The target is the CarD-like/TRCF RNAP-interacting domain-containing protein from Terrisporobacter.

Target sequence: MFNKNDYIIYGAMSVCKVVDIIEEENIYIGRKSYYVIQPVYSDKNTIIKVPTDNKKVFMRHLLSEKEVMSIIKSIPNIEVLKIDNDRQRSEHFKSVIKNSVCEELAQVVKSITINEQEKLSIGKKLSKTDEDFKKAAEKLIDEEFATVLNIPVQDVSSFILNHIPK

Starting binder: LIVYPYADEDDNIVFIFYDKDLKEPLEVIVQPSKTGDLDKVRARIYDGDGKLLADVDLDVGVSGSPHASDSEFFAQVKAAVAQ

Predicted starting complex, target first:
């Protein structure tokens, strides 16, 4: 259940705002109640109308500030993923991006970063696919953390580094 | 851009897509790629009268599925129906 003016995570779109809850007739869908949702950081001119009985796309409230800090403190202890099969690895990363669970996103970022360092040591580069997974996971983390902490998105990386246990 | 994401009776993800550049809305039914490609989806695109305009595999982002504000996906939809 979501209310007007709630900030939410809406699938892989990251942070959105519920700007209204309306009842509307649509010729394809019929008469239903809708959450009227707008992205906060990108694609701000897009208006999304999601039926309130939606079961298909993940929607959740933002983390609390306490939960954000807990995740940051856990980063050194996050286990690096080793998935040998390329199709299985891609399916897993795609699922993590779709579900938008920050601890899992952090695991993806950490795992890809370590793989990148290993490839650089033998003169190779990260694949385009892995680079895109890393960027997408970072965007999702940064936008949610920025909203929860009320800081600019570009400051999130520095904030995380300054608050990781030494 | 106004997008209505919903599920049809077969649990396909569907977008009703209203854009200033279009004379009428488009209905886009999303299904798994015809070839099983994880980087693509099958898009069945209909006009406001229910006429099939295109049935093509389109590129998707890293999540493996399009979302309601995926401007690159909807640009492909518009390109697929243009002549």

All structures and binding effects here are computed, and only experiments could confirm them.

## Candidate 1: position 13

The binder's first substitution is I to E at position 13, where isoleucine rests against target K56. The calculation favors it, and it becomes the reference, the design to beat. E13 only grazes target K56 and V57, but binder D11 gains a salt bridge to K56. Negative charge probably suits this lysine's surroundings.

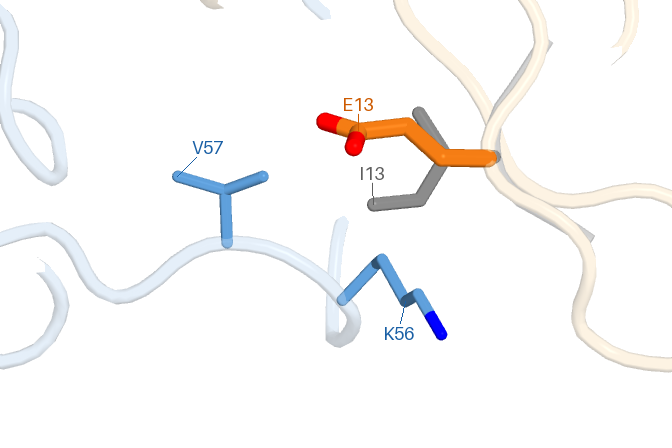
I to E at position 13, with the old side chain gray, the new one orange and target K56 and V57 blue. Dashes in these pictures mark polar contacts in a single prediction; the text counts only contacts that most of the models share.

## Candidate 2: positions 7, 62, 63

This candidate combines A to T at position 7, V to P at 62 and S to D at 63. On the target, A7 touches K56, V62 meets K94, D132 and F133, and S63 makes only faint contacts. The calculation is indifferent, so the reference stays. P62 adds target A136 and D63 settles against A12, I97 and K98, but losses at target R87 and E91 may offset this.

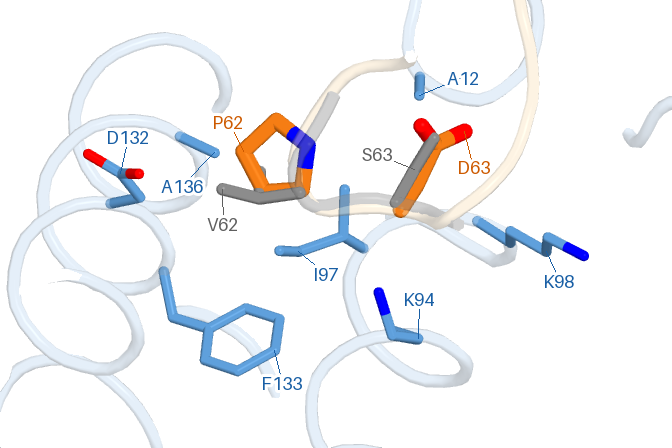
V to P at 62 and S to D at 63, near target K94, I97, K98 and F133.

## Candidate 3: position 13

E to P at position 13 replaces the glutamate that grazes target K56 and V57. It is strongly disfavored. P13 holds no lasting contact. Proline removes the charge and lacks a backbone amide hydrogen, so it may also disturb the binder's second strand.

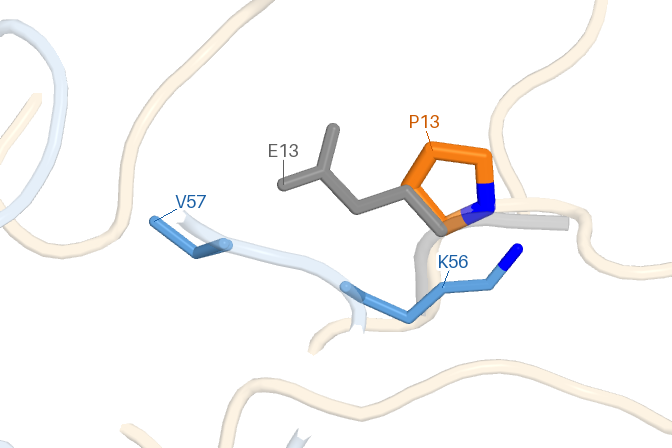
E to P at 13, beside target K56 and V57.

## Candidate 4: positions 1, 62, 69

The substitutions are L to E at position 1, V to R at 62 and S to T at 69. L1 touches target T46, V62 hydrogen-bonds through its backbone to target K94, and S69 meets target M13, D43 and T46. The calculation strongly disfavors the set. E1 and T69 add contacts, while R62 loses the K94 bond. Arginine may fit poorly beside target F133, but its effect is not isolated.

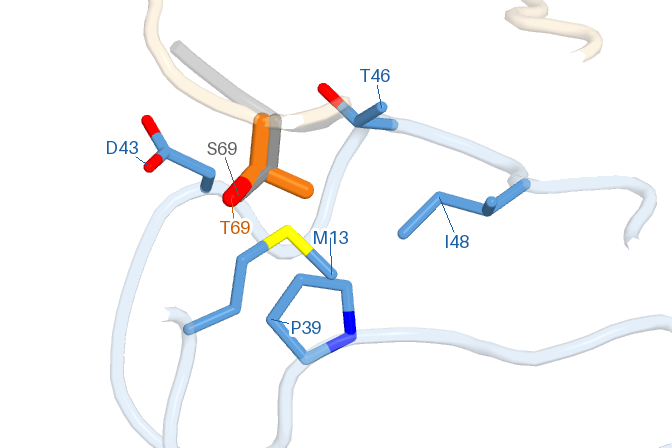
S to T at 69, among target M13, P39, D43, T46 and I48.

## Candidate 5: position 11

D to F at position 11 changes a residue that holds target K56 by a backbone hydrogen bond and a salt bridge. This candidate is disfavored. F11 keeps only the backbone bond, suggesting that the charge pairing matters.

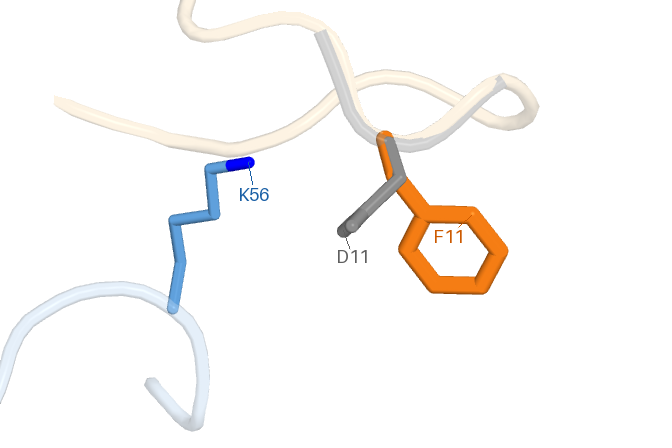
D to F at 11, beside target K56.

## Candidate 6: positions 4, 48, 69

Here Y to G at position 4 joins G to N at 48 and S to T at 69. Y4 lies against target E24, N26, I29, Y34 and K49, hydrogen-bonding to E24 and K49. G48 brushes target Y28, and S69 meets target M13, D43 and T46. The combination is strongly disfavored. Although N48 bonds to Y28, the tyrosine's packing vanishes and the binder's first strand pairs differently with the target, plausibly the main cost.

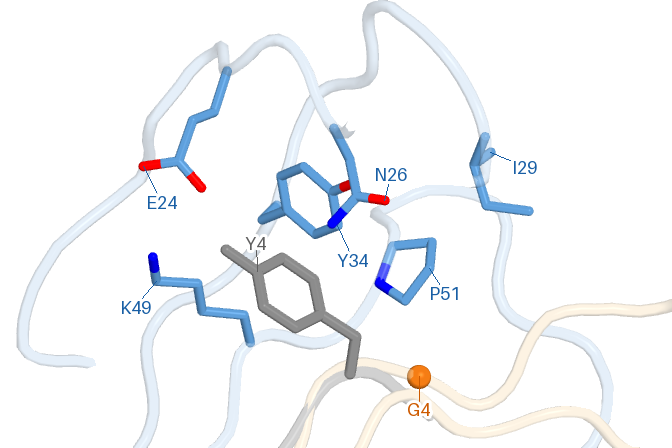
Y to G at 4, with target E24, I29, Y34 and K49.

## Candidate 7: positions 3, 27, 48

Next come V to K at position 3, E to D at 27 and G to I at 48. V3 pairs its backbone with target I47 and K49, while E27 and, faintly, G48 touch target Y28. The calculation disfavors this by a wide margin. The binder shifts, and none of the new residues keeps a stable contact. Lost strand pairing is a likely reason, whichever substitution triggers it.

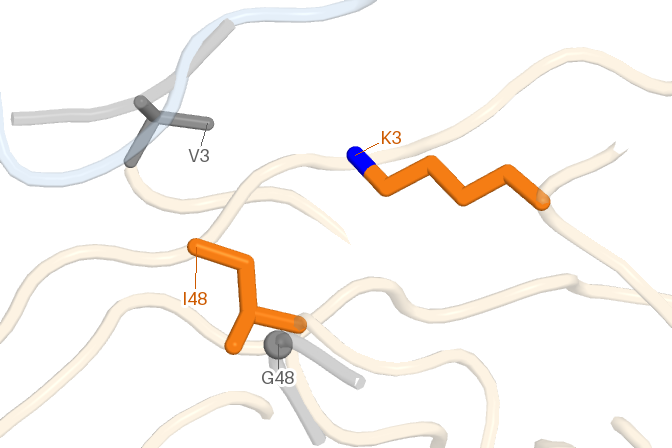
V to K at 3 and G to I at 48, with the old binder overlaid on the new pose and no target residue near enough to draw.

## Candidate 8: positions 3, 4, 18

V to W at position 3 and Y to D at 4 alter the strand paired with target I47 and K49, while Y to T at 18 replaces a hydrogen-bond partner of target N26. The result is strongly disfavored. The binder cannot be placed reliably, so its new contacts are unknown. Tryptophan might crowd the pairing, and aspartate might repel target E24.

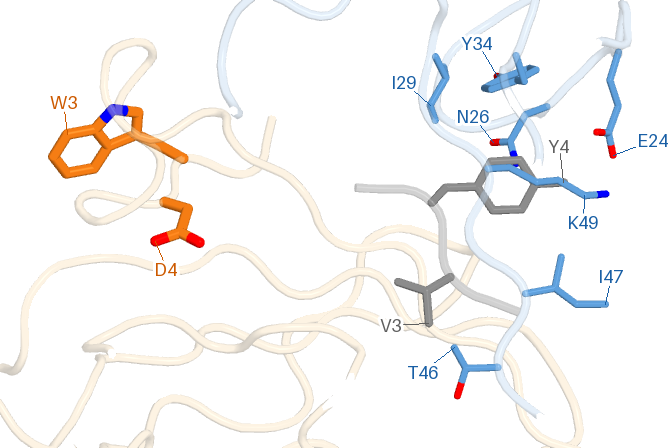
V to W at 3 and Y to D at 4, overlaid on the earlier pose near target E24, I47 and K49.

## Candidate 9: positions 13, 65, 70

The substitutions are E to D at position 13, S to Y at 65 and D to L at 70. E13 grazes target K56 and V57, S65 brushes target K98, and D70 has no consistent partner. Favored by the calculation, this becomes the reference. D13 forms a salt bridge with K56, Y65 lies against K98, and L70 packs with target M13 and I48. Leucine plausibly suits that nonpolar patch better than aspartate, though the three changes arrive together.

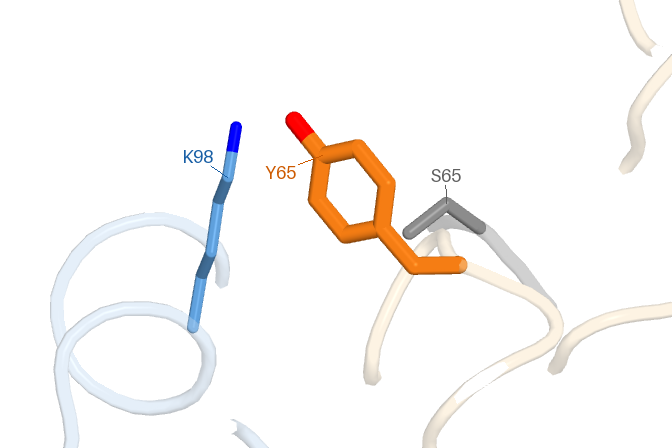
S to Y at 65, beside target K98.

## Candidate 10: positions 1, 18, 68

This candidate makes L to S at position 1, Y to L at 18 and A to H at 68, whose old residues touch target T46, N26 and A12, respectively. It is neither favored nor disfavored. S1 retains the backbone pairing, and H68 bonds to A12 and reaches target A136 and L140, perhaps balancing the lost T46 and N26 contacts.

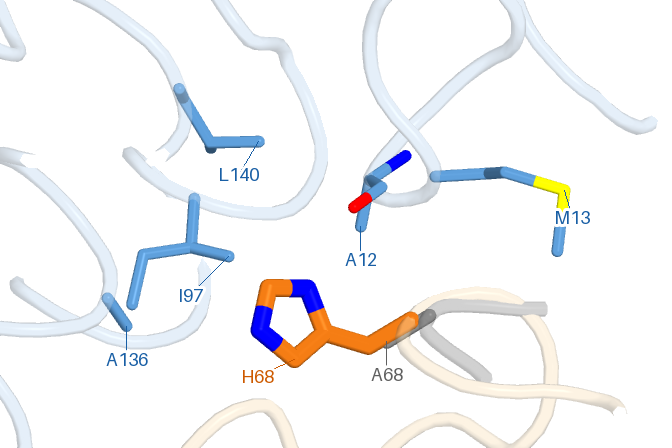
A to H at 68, near target A12, A136 and L140.

## Candidate 11: position 4

Y to L at position 4 replaces the ring that spans target I29 and Y34 and hydrogen-bonds to target E24 and K49. The calculation sees little difference. L4 loses both bonds but still covers I29 and Y34, so nonpolar bulk may be what matters here.

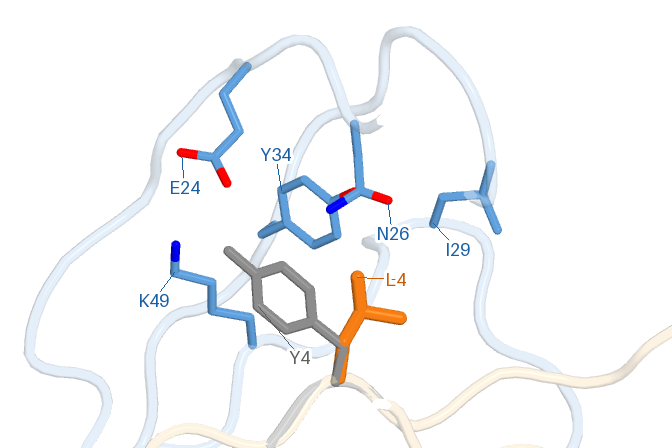
Y to L at 4, with target E24, I29, Y34 and K49.

## Candidate 12: position 13

D to E at position 13 lengthens the side chain bridging to target K56. The outcome is essentially unchanged, although E13 merely brushes target V57. Either acid seems to serve, which points to Y65, L70 or both as the source of candidate 9's gain.

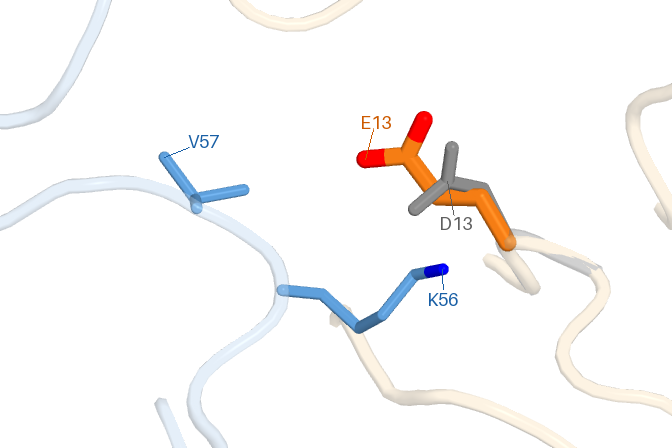
D to E at 13, beside target K56 and V57.

## Candidate 13: position 67

H to I at position 67 changes a loop residue resting on target Y10 and V57. The calculation has no preference. I67 keeps both contacts and adds target M13, suggesting that the histidine ring is dispensable.

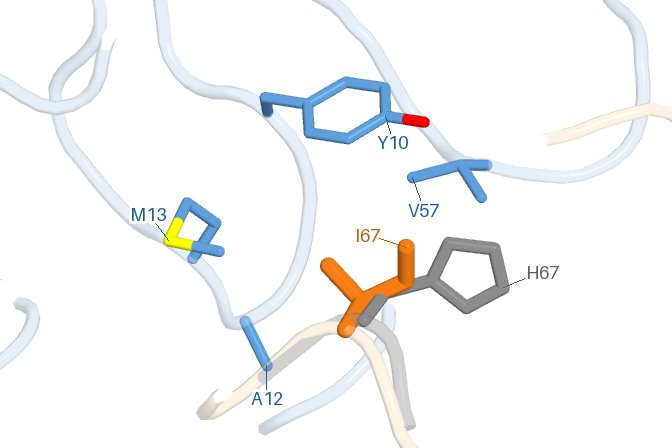
H to I at 67, among target Y10, M13 and V57.

## Candidate 14: position 39

D to Q at position 39 neutralizes a salt-bridge partner of target K94. It comes out level with the reference. Q39 only skims target T129, and two backbone bonds to K94 also disappear. A new contact between binder Y65 and K94 may compensate.

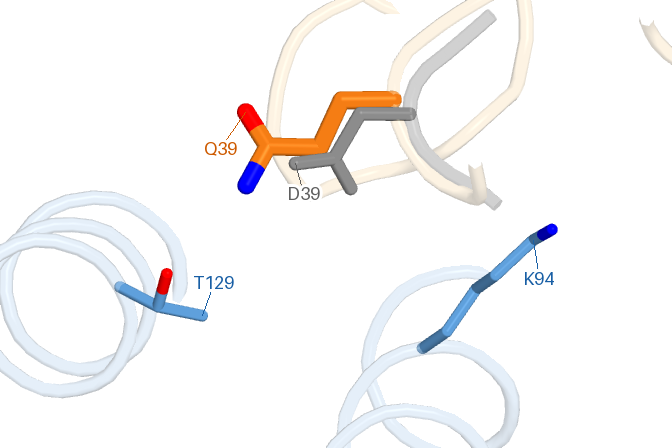
D to Q at 39, near target K94 and T129.

## Candidate 15: positions 1, 27, 68

L to V at position 1, E to R at 27 and A to R at 68 replace residues touching target T46, Y28 and A12, respectively. Neither design is favored over the other. V1 and R27 preserve their contacts, while R68 touches the target only lightly. These sites appear tolerant.

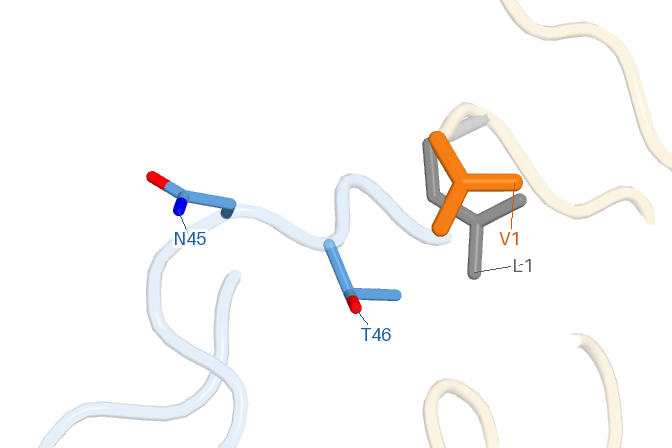
L to V at 1, beside target N45 and T46.

## Candidate 16: positions 13, 39, 67

Here D to E at position 13 accompanies D to N at 39 and H to E at 67. The aspartates bridge to target K56 and K94, and H67 rests on target Y10 and V57. The calculation rates it about equal. Both bridges go, but E67 forms one with target K98, possibly an even trade.

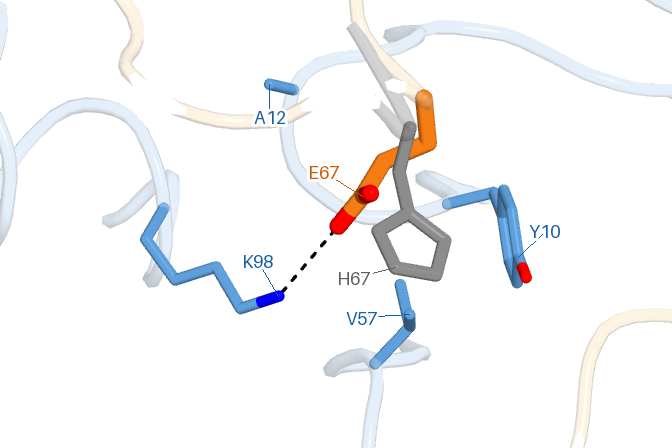
H to E at 67, with target Y10, V57 and K98.

## Candidate 17: positions 2, 36, 38

The substitutions are I to L at position 2, G to I at 36 and L to Q at 38. I2 touches target K49, G36 bonds to target R87, and L38 lies along target R87, E91 and K94. The result is neutral. L2 adds target I47, while I36 loses the bond and Q38 the packing, hinting that those helix contacts contribute little.

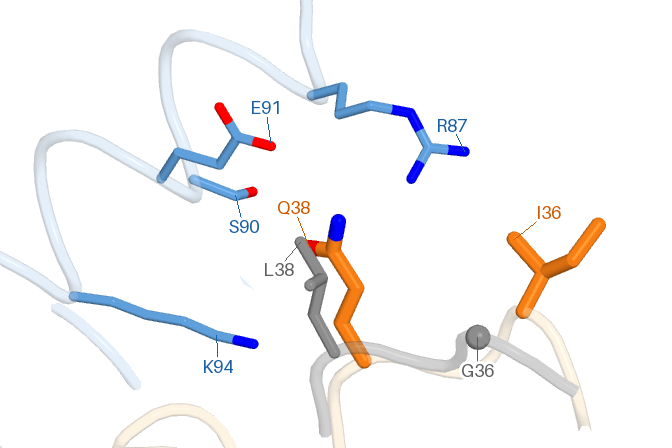
G to I at 36 and L to Q at 38, near target R87, E91 and K94.

## What the predictions favor

Candidate 9 is the best design and is strongly favored over the start. It carries I to D at position 13, S to Y at 65 and D to L at 70.

Final binder: LIVYPYADEDDNDVFIFYDKDLKEPLEVIVQPSKTGDLDKVRARIYDGDGKLLADVDLDVGVSGYPHASLSEFFAQVKAAVAQ

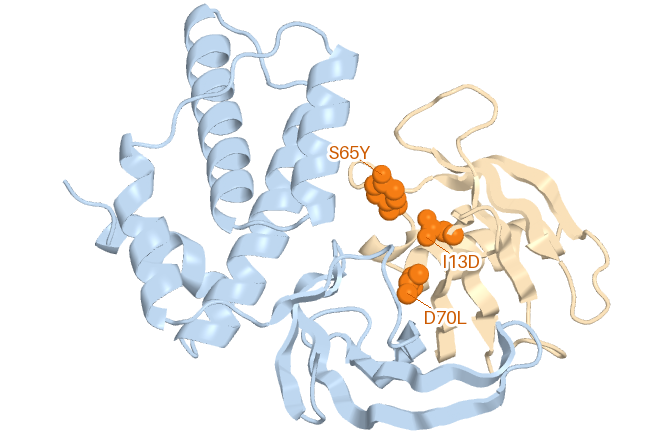
The final complex, with the target pale blue, the binder pale orange and side chains that differ from the start as orange spheres.

The predictions favor a binder whose positions 1 and 3 pair by their backbones with target N45, I47 and K49, with tyrosine or leucine at position 4 covering target I29 and Y34. They also favor acids near target K56, meaning aspartate at binder position 11 and either acid at 13. Binder Y65 against target K98 and L70 against target M13 and I48 are favored as a pair. Binder loop positions 36, 38, 39, 67 and 68 tolerate the replacements tried.

The changes to avoid are proline at 13, loss of the charge at 11 and combinations that disturb the first strand, such as those placing lysine or tryptophan at 3, or glycine or aspartate at 4. The grouping of E1, R62 and T69 also fares poorly, a reminder that added contacts alone do not ensure better predicted binding.